Researcher: The target is the ribosome maturation factor RimM from Undibacterium, with this sequence: MQVSANQSAPDDLVIVGYVSGAFGLQGWVKIRPYSTTADALLDAPSFWLESSAQAAGAPSLSEYKRLSSKVHGEDVVARLDEVPDRTAAEALKGCVVKVSRQAFPALEQDEFYWVDLIGLSVQNLQGENLGVVRAMMDNGAQSILRVAGSDVPEAELIKHERLIPFVDHFIKEVNREEKKIVVDWGIDY

The starting minibinder is: PFYERVRIDKHNKLIILLFELAKSGDPELMRELKSFIERVIDGEDDIDVSDDDRRIILFFYDRYFAR

In silico complex, binder last:
Amino acid sequence: MQVSANQSAPDDLVIVGYVSGAFGLQGWVKIRPYSTTADALLDAPSFWLESSAQAAGAPSLSEYKRLSSKVHGEDVVARLDEVPDRTAAEALKGCVVKVSRQAFPALEQDEFYWVDLIGLSVQNLQGENLGVVRAMMDNGAQSILRVAGSDVPEAELIKHERLIPFVDHFIKEVNREEKKIVVDWGIDY
Amino acid sequence: PFYERVRIDKHNKLIILLFELAKSGDPELMRELKSFIERVIDGEDDIDVSDDDRRIILFFYDRYFAR
Repeated sequence: MQVSANQSAPDDLVIVGYVSGAFGLQGWVKIRPYSTTADALLDAPSFWLESSAQAAGAPSLSEYKRLSSKVHGEDVVARLDEVPDRTAAEALKGCVVKVSRQAFPALEQDEFYWVDLIGLSVQNLQGENLGVVRAMMDNGAQSILRVAGSDVPEAELIKHERLIPFVDHFIKEVNREEKKIVVDWGIDY
Repeated sequence: PFYERVRIDKHNKLIILLFELAKSGDPELMRELKSFIERVIDGEDDIDVSDDDRRIILFFYDRYFAR
């Protein structure tokens, strides 16, 4: 019956989308991504698909090797091992798609994932602590760090946050090893 | 949002200007800036801004003035 997926499943799986159905007759699946870029769906060597438990009782999580994937409209279509035809692809409809965080594509030196910035400490050029990155925001034209103390409740962020645009004028260093961002920003602002 | 990406922007002059003016703390400058931004939002005086600049202006207004 099964592939031996759960014994070797990574402990860093991230939900990246769901299978919305089959694409074509050759076993491609259509995946609706939960992110605007879908980068992990284009590069990860394996997808982990989790089926619903509603009809069969226990949920299952199975590894499928990614043979090919590409953007199609707002979706990603992917060819997976062991999915040879449309009937097999349709059987995966509704599965949640997960990818290992370690399989996310490498980024250029000045490019970062949001998940890797949230939680970093933020200090200014004078060494003063401005808080941590609590969230990112993007208005379509500019990304901005929402910086506040780690103990500020989510509902109170608007009252206590500093909004620091993610531009080189203000952002002087992003150091993931030291878990800090250095900014040109006064503590009184 | 987990694997959303961001790049450090090299030359967004408008957002730099807006935030530097806000950091100045000068109440007269902020009042003048608010008035100017309100005219841009309302489409007055043939002030022509790009769609991206308009999004930046609306974001700034909502966070700093429209409480």

Modeller: The structures here are computed rather than measured, so every effect on binding is a prediction.

Researcher: What do the binder substitutions F2->Y, Y3->F and N12->F do together?

Modeller: They are expected to hurt, so the starting design remains the running best. Originally, these loop residues all reach the target: F2 touches V115, Y3 lies against a patch including V16, T37 and F104, and N12 hydrogen-bonds to Q142. The mutant cannot be placed reliably on the target, so no new contacts explain the loss.

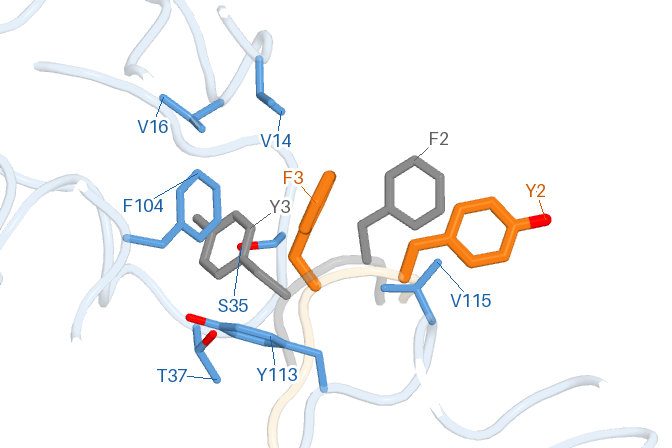
Binder substitutions Y3->F and F2->Y near target V16, F104 and V115, with old side chains gray, new ones orange and target residues blue. These views use one predicted model apiece and draw its polar contacts as dashes; the description keeps to bonds found in a majority of the models.

Researcher: What about E4->Y with R55->K?

Modeller: Predicted binding stays about level, and neither is kept. The binder's Y4 gives up the glutamate's hydrogen bonds to target T36, resting against S35, T36 and W114 while keeping the backbone pairing with W114. In helix 3, R55 only grazes the target's N139 to A141 loop, whereas K55 forms a backbone hydrogen bond to N139. Gains and losses may cancel.

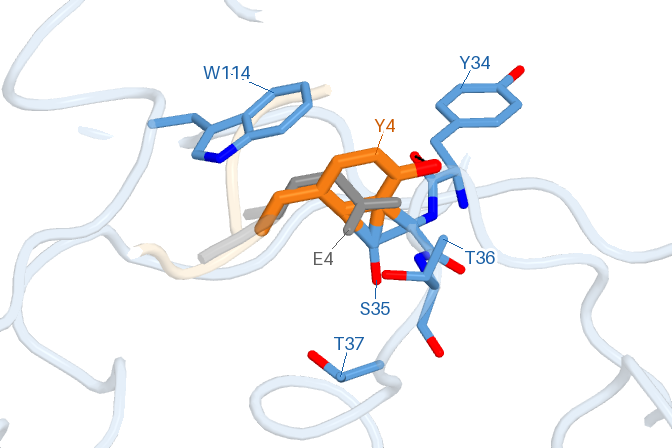
Binder E4->Y beside target S35, T36 and W114.

Researcher: And Y3->S, E4->K and I15->K?

Modeller: That combination is predicted to impair binding and is dropped. It removes the binder's Y3 ring, reverses the charge at position 4, and puts a charge in helix 1 where isoleucine met target Q142 and P165. Any of these could matter, but the modelled complex is too uncertain to say which.

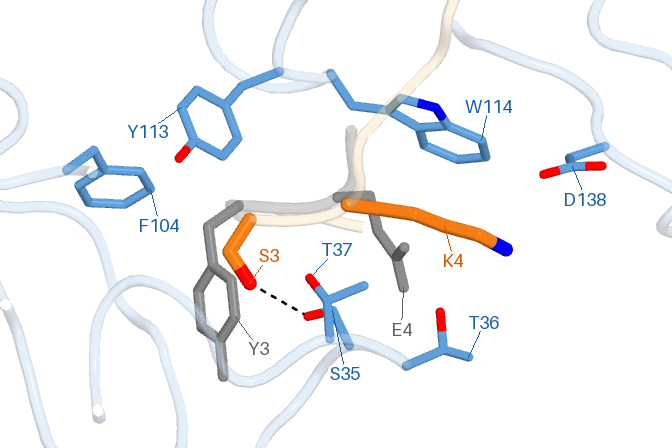
Binder Y3->S and E4->K near target T36, F104 and W114.

Researcher: How does the mutant with F2->V and I8->R fare?

Modeller: Little change in binding is expected, so the running best stands. The binder's V2 still touches target V115 and adds a backbone hydrogen bond to it. In the loop after strand 1, R8 loses the isoleucine's contact with target F112 but gains a salt bridge to D110 and hydrogen bonds to the D168 and I171 backbones. Possibly offsetting this, binder R7 loses its bridge to target E111, while binder D9 loses its backbone bond to F166 and sits near the like-charged D110.

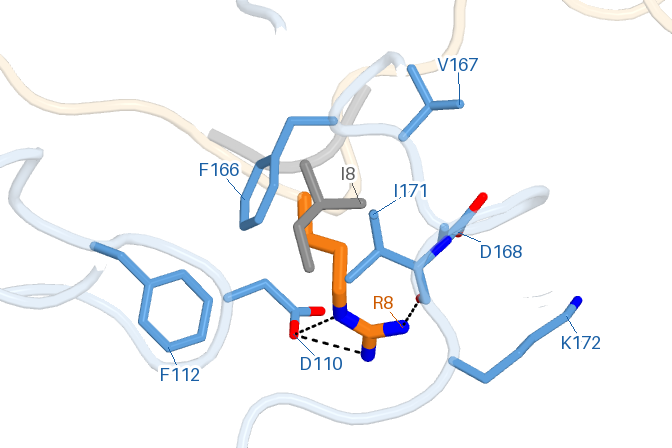
Binder I8->R among target D110, F112, D168 and I171.

Researcher: What happens with D9->L and K23->F?

Modeller: Together they are expected to hurt, and both are discarded. In the running best, the binder's loop residue D9 pairs its backbone with target F166 and D168, and K23 in helix 1 leans on target Y189. Both substitutions trade charge for hydrophobic bulk, but without a dependable model of the complex the cause is unclear.

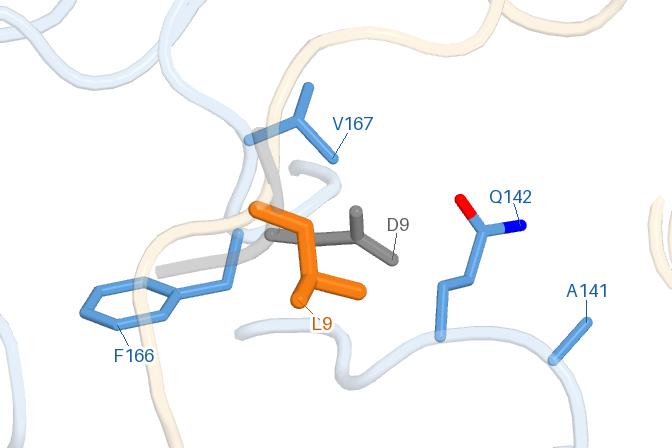
Binder D9->L near target Q142, F166 and V167.

Researcher: Suppose E4->Y is paired with I16->T.

Modeller: This pair is expected neither to help nor to hurt, and is not adopted. The binder's Y4 exchanges the hydrogen bonds to target T36 for one to D39 and touches Y113. In helix 1, the smaller T16 still reaches target H169 but no longer V167. Binder F2 and Y3 also shed some contact, apparently at little net cost.

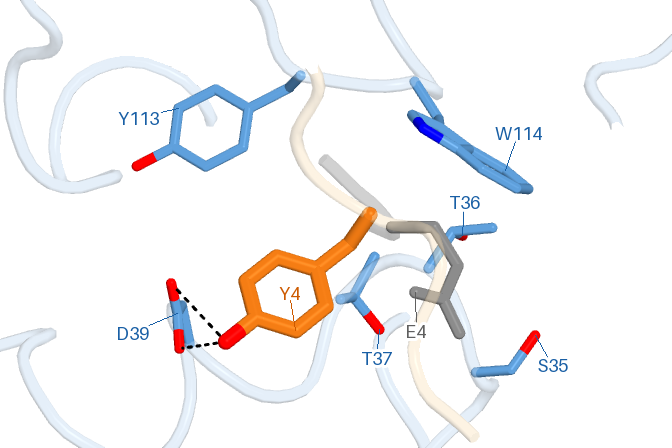
Binder E4->Y near target T36, D39 and Y113.

Researcher: What do K23->Q and F59->G do?

Modeller: The prediction is that they impair binding, so the starting design stays. The binder's K23 touched target Y189, while F59 in helix 3 lay against M137, N139, I144 and L163. Glycine removes that ring from a largely hydrophobic patch and tends to destabilize helices. That makes it a plausible cause, though the substitutions are not separated and the mutant's placement is uncertain.

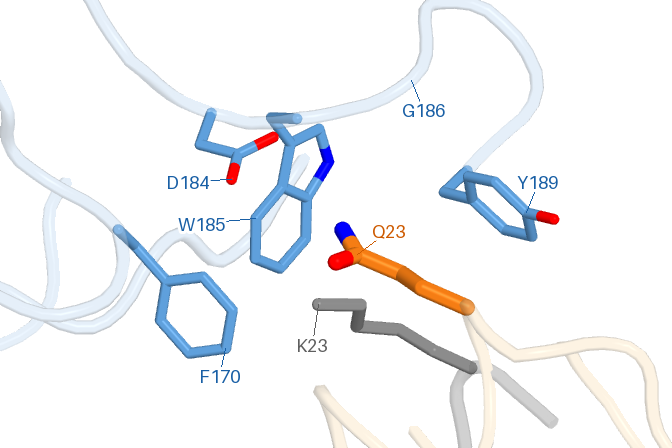
Binder K23->Q near target W185 and Y189.

Researcher: And E4->Y with R63->Y?

Modeller: This mutant is predicted to improve binding and becomes the running best. The binder's Y4 rests against target S35 and W114, keeping its backbone pairing. In helix 3, Y63 retains the arginine's contact with target L163 and adds a hydrogen bond to that residue's backbone, a job suited to a ring with a hydroxyl. Binder R55 also settles against target N139. Since E4->Y made little difference with other partners, R63->Y may matter more, but it is not tested alone.

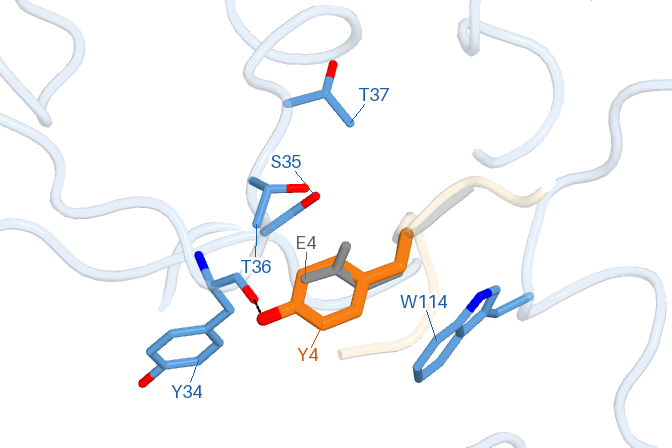
Binder E4->Y alongside target S35, T36 and W114.

Researcher: From there, what about R5->K, E20->Q and D52->S?

Modeller: They are expected to hurt and are not carried forward. In strand 1, the binder's R5 forms salt bridges with target D39 and E111 and lies along L107 and Y113. Lysine keeps only D39 and Y113, perhaps because it lacks arginine's broad charged tip. Binder Q20 loses the glutamate's hydrogen bond to target H169, and S52 hardly reaches A141. Contacts thin at each site, so the cost may be shared.

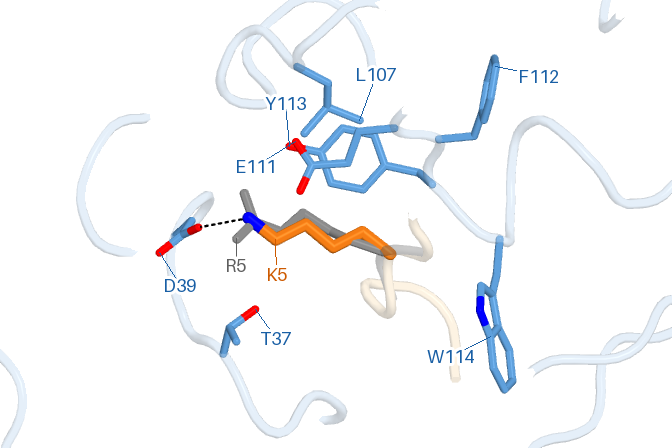
Binder R5->K near target D39, L107, E111 and Y113.

Researcher: What comes of R55->L and I56->T?

Modeller: Binding is predicted to improve, and both enter the running best. These helix 3 residues face the target's N139 to Q142 loop. L55 touches just G140, less than arginine did, while T56 swaps the isoleucine's contact with A141 for a hydrogen bond to Q142, replacing one from binder N12. A small hydroxyl side chain may suit this polar loop. Binder K23 also gains a hydrogen bond to target Y189, so the benefit need not be local.

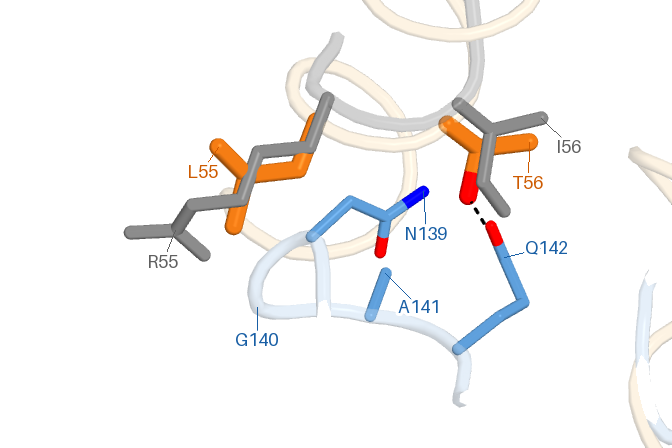
Binder R55->L and I56->T facing target N139, G140, A141 and Q142.

Researcher: How about V6->A, K23->Q and L55->K?

Modeller: These are expected to help, giving a new running best. In strand 1, the binder's A6 keeps its backbone pairing with target F112 and its contact with F166, but gives up the valine's side-chain contacts with F112, W114 and S143. Neighbouring R5 gains a backbone hydrogen bond to target W114, so a smaller residue may let the strand seat better. Binder Q23 stays with target Y189 and K55 with G140, while binder I16 and D52 pick up F170 and A141. No single substitution can take the credit.

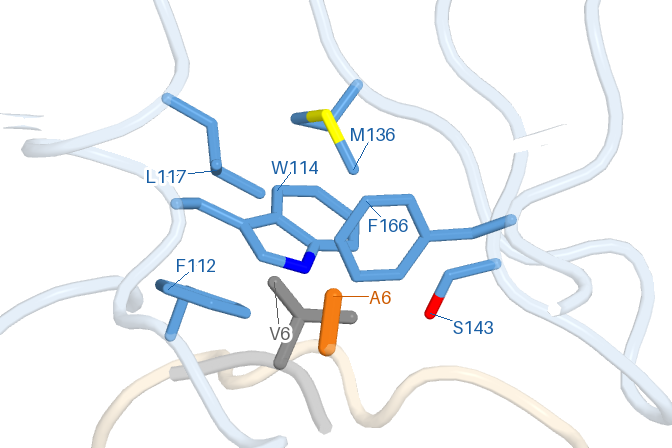
Binder V6->A near target F112, W114, S143 and F166.

Researcher: And N12->A with D51->E?

Modeller: The pair is predicted to improve binding, and the running best takes both. The binder's N12 only brushes target Q142 by now, whereas A12 sits against V167, a good hydrophobic match for a methyl group. In helix 3, position 51 has no lasting target contact as either residue. The visible gain is at position 12, although an indirect effect of E51 remains possible.

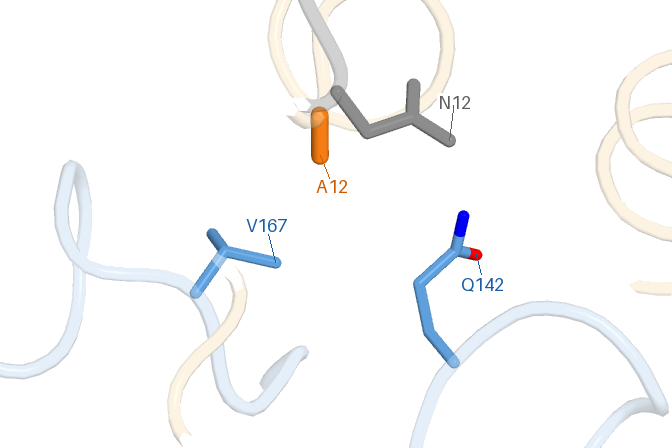
Binder N12->A near target Q142 and V167.

Researcher: What do A6->R and F59->L do?

Modeller: They are expected to hurt badly, and neither is kept. The binder's R6 gains a salt bridge to target D138 and a hydrogen bond to S143, but leaves F166, and binder R5 loses its backbone bond to W114. Meanwhile, L59 retains target M137 and I144 but loses N139 and L163. A disturbed strand, a less covered hydrophobic patch, or both may outweigh the new polar bonds.

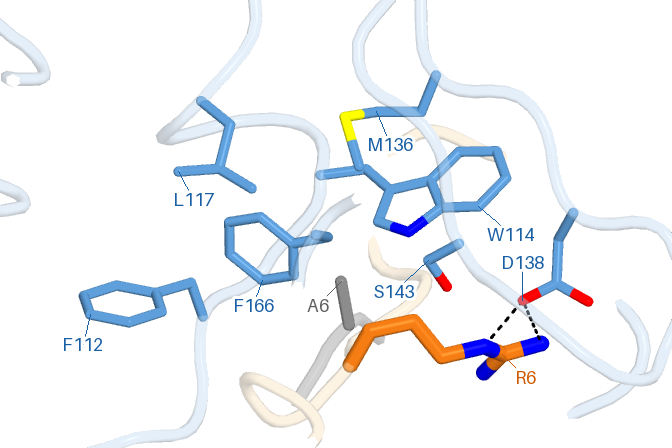
Binder A6->R near target W114, D138, S143 and F166.

Researcher: What about F2->N and Y3->P?

Modeller: Binding is predicted to be much the same, so the running best is unchanged. The binder's F2 touched target V14, I15 and V115, and Y3 covered the patch around V16 and F104. Neither replacement holds any consistent contact. These rings therefore seem dispensable in this background, and the earlier losses involving Y3 cannot simply be blamed on that position.

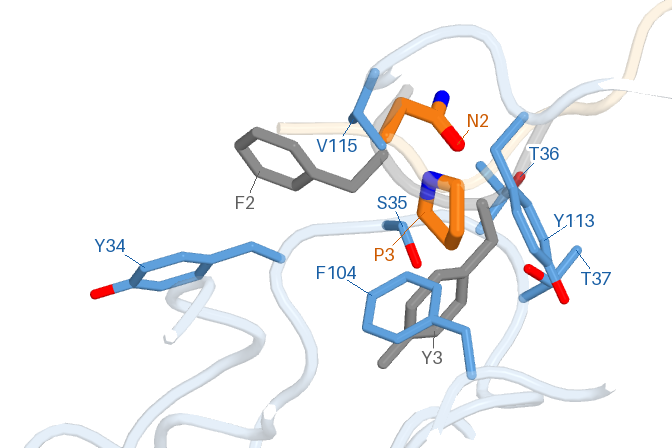
Binder Y3->P and F2->N near target T37, F104 and V115.

Researcher: How do I8->L and K10->Y fare?

Modeller: This mutant is predicted to impair binding and is set aside. The binder's L8 keeps the isoleucine's contacts except target F112. Y10 touches target D110 and D168 but cannot form the lysine's salt bridge to D110. Arginine at position 8 also lost F112 without a net penalty, while adding a bridge to D110, so positive charge beside these acidic residues may be what matters.

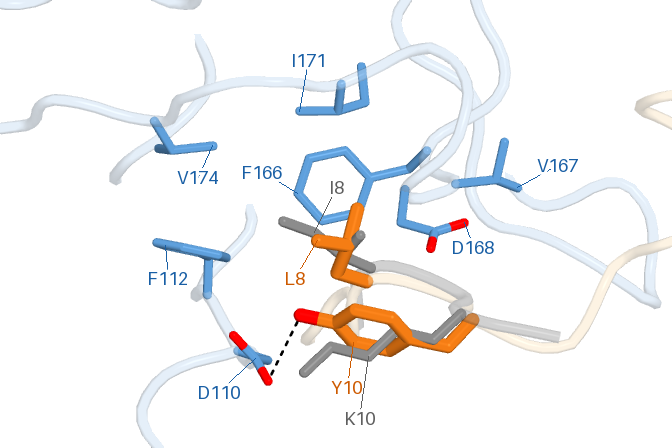
Binder I8->L and K10->Y near target D110, F112 and D168.

Researcher: And A6->L with R7->H?

Modeller: They are expected to hurt substantially, leaving the running best in place. The binder's L6 adds contact with target F112, W114 and L117, yet R5 loses its backbone bond to W114, as it did with arginine at position 6. Binder H7, shorter and mostly uncharged, still touches target E111 but forfeits the arginine's salt bridges to E108, D110 and E111. Both bulk at position 6 and lost charge at position 7 could contribute.

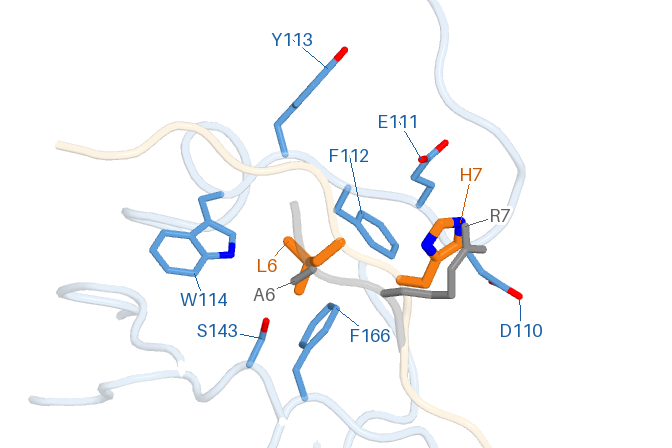
Binder A6->L and R7->H near target D110, E111, F112 and W114.

Researcher: Which design is best overall?

Modeller: The one carrying E4->Y, V6->A, N12->A, K23->Q, D51->E, R55->K, I56->T and R63->Y. It is predicted to improve binding greatly over the start, with a confidently modelled interface. Its sequence is: PFYYRARIDKHAKLIILLFELAQSGDPELMRELKSFIERVIDGEDDIDVSEDDRKTILFFYDYYFAR

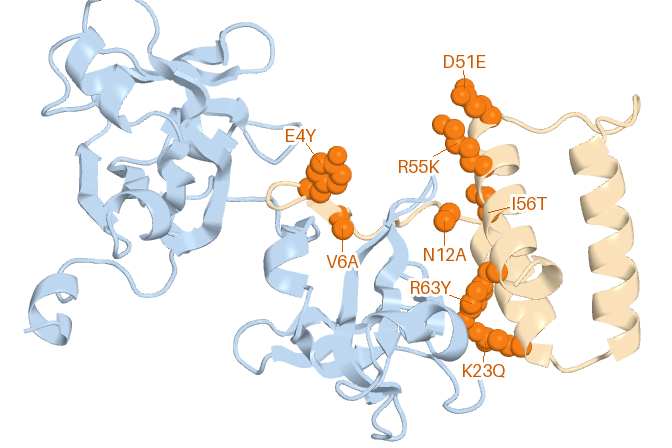
The whole final complex, with the target pale blue, the binder pale orange and side chains that differ from the start as orange spheres.

Researcher: What does this target want from a binder?

Modeller: The predictions favor a binder backbone that pairs with target D110, F112 and W114, then F166 and D168. Along it, they favor a small side chain at position 6, isoleucine at 8, and positive charge from R5, R7 and K10 facing target D39, E108, D110 and E111.

They also favor binder A12 against target V167, aromatic F59 and Y63 at the patch around M137, I144 and L163, and a small hydrogen-bonding residue at 56 for target Q142. Binder I15, I16 and F19 cover target P165, V167, F170 and W185, although F19 is never varied.

The predictions argue against bulk at binder position 6, shrinking F59, and giving up salt bridges to the acidic loop, with the caution that each change came alongside others. The rings at binder positions 2 and 3 appear optional in the final design.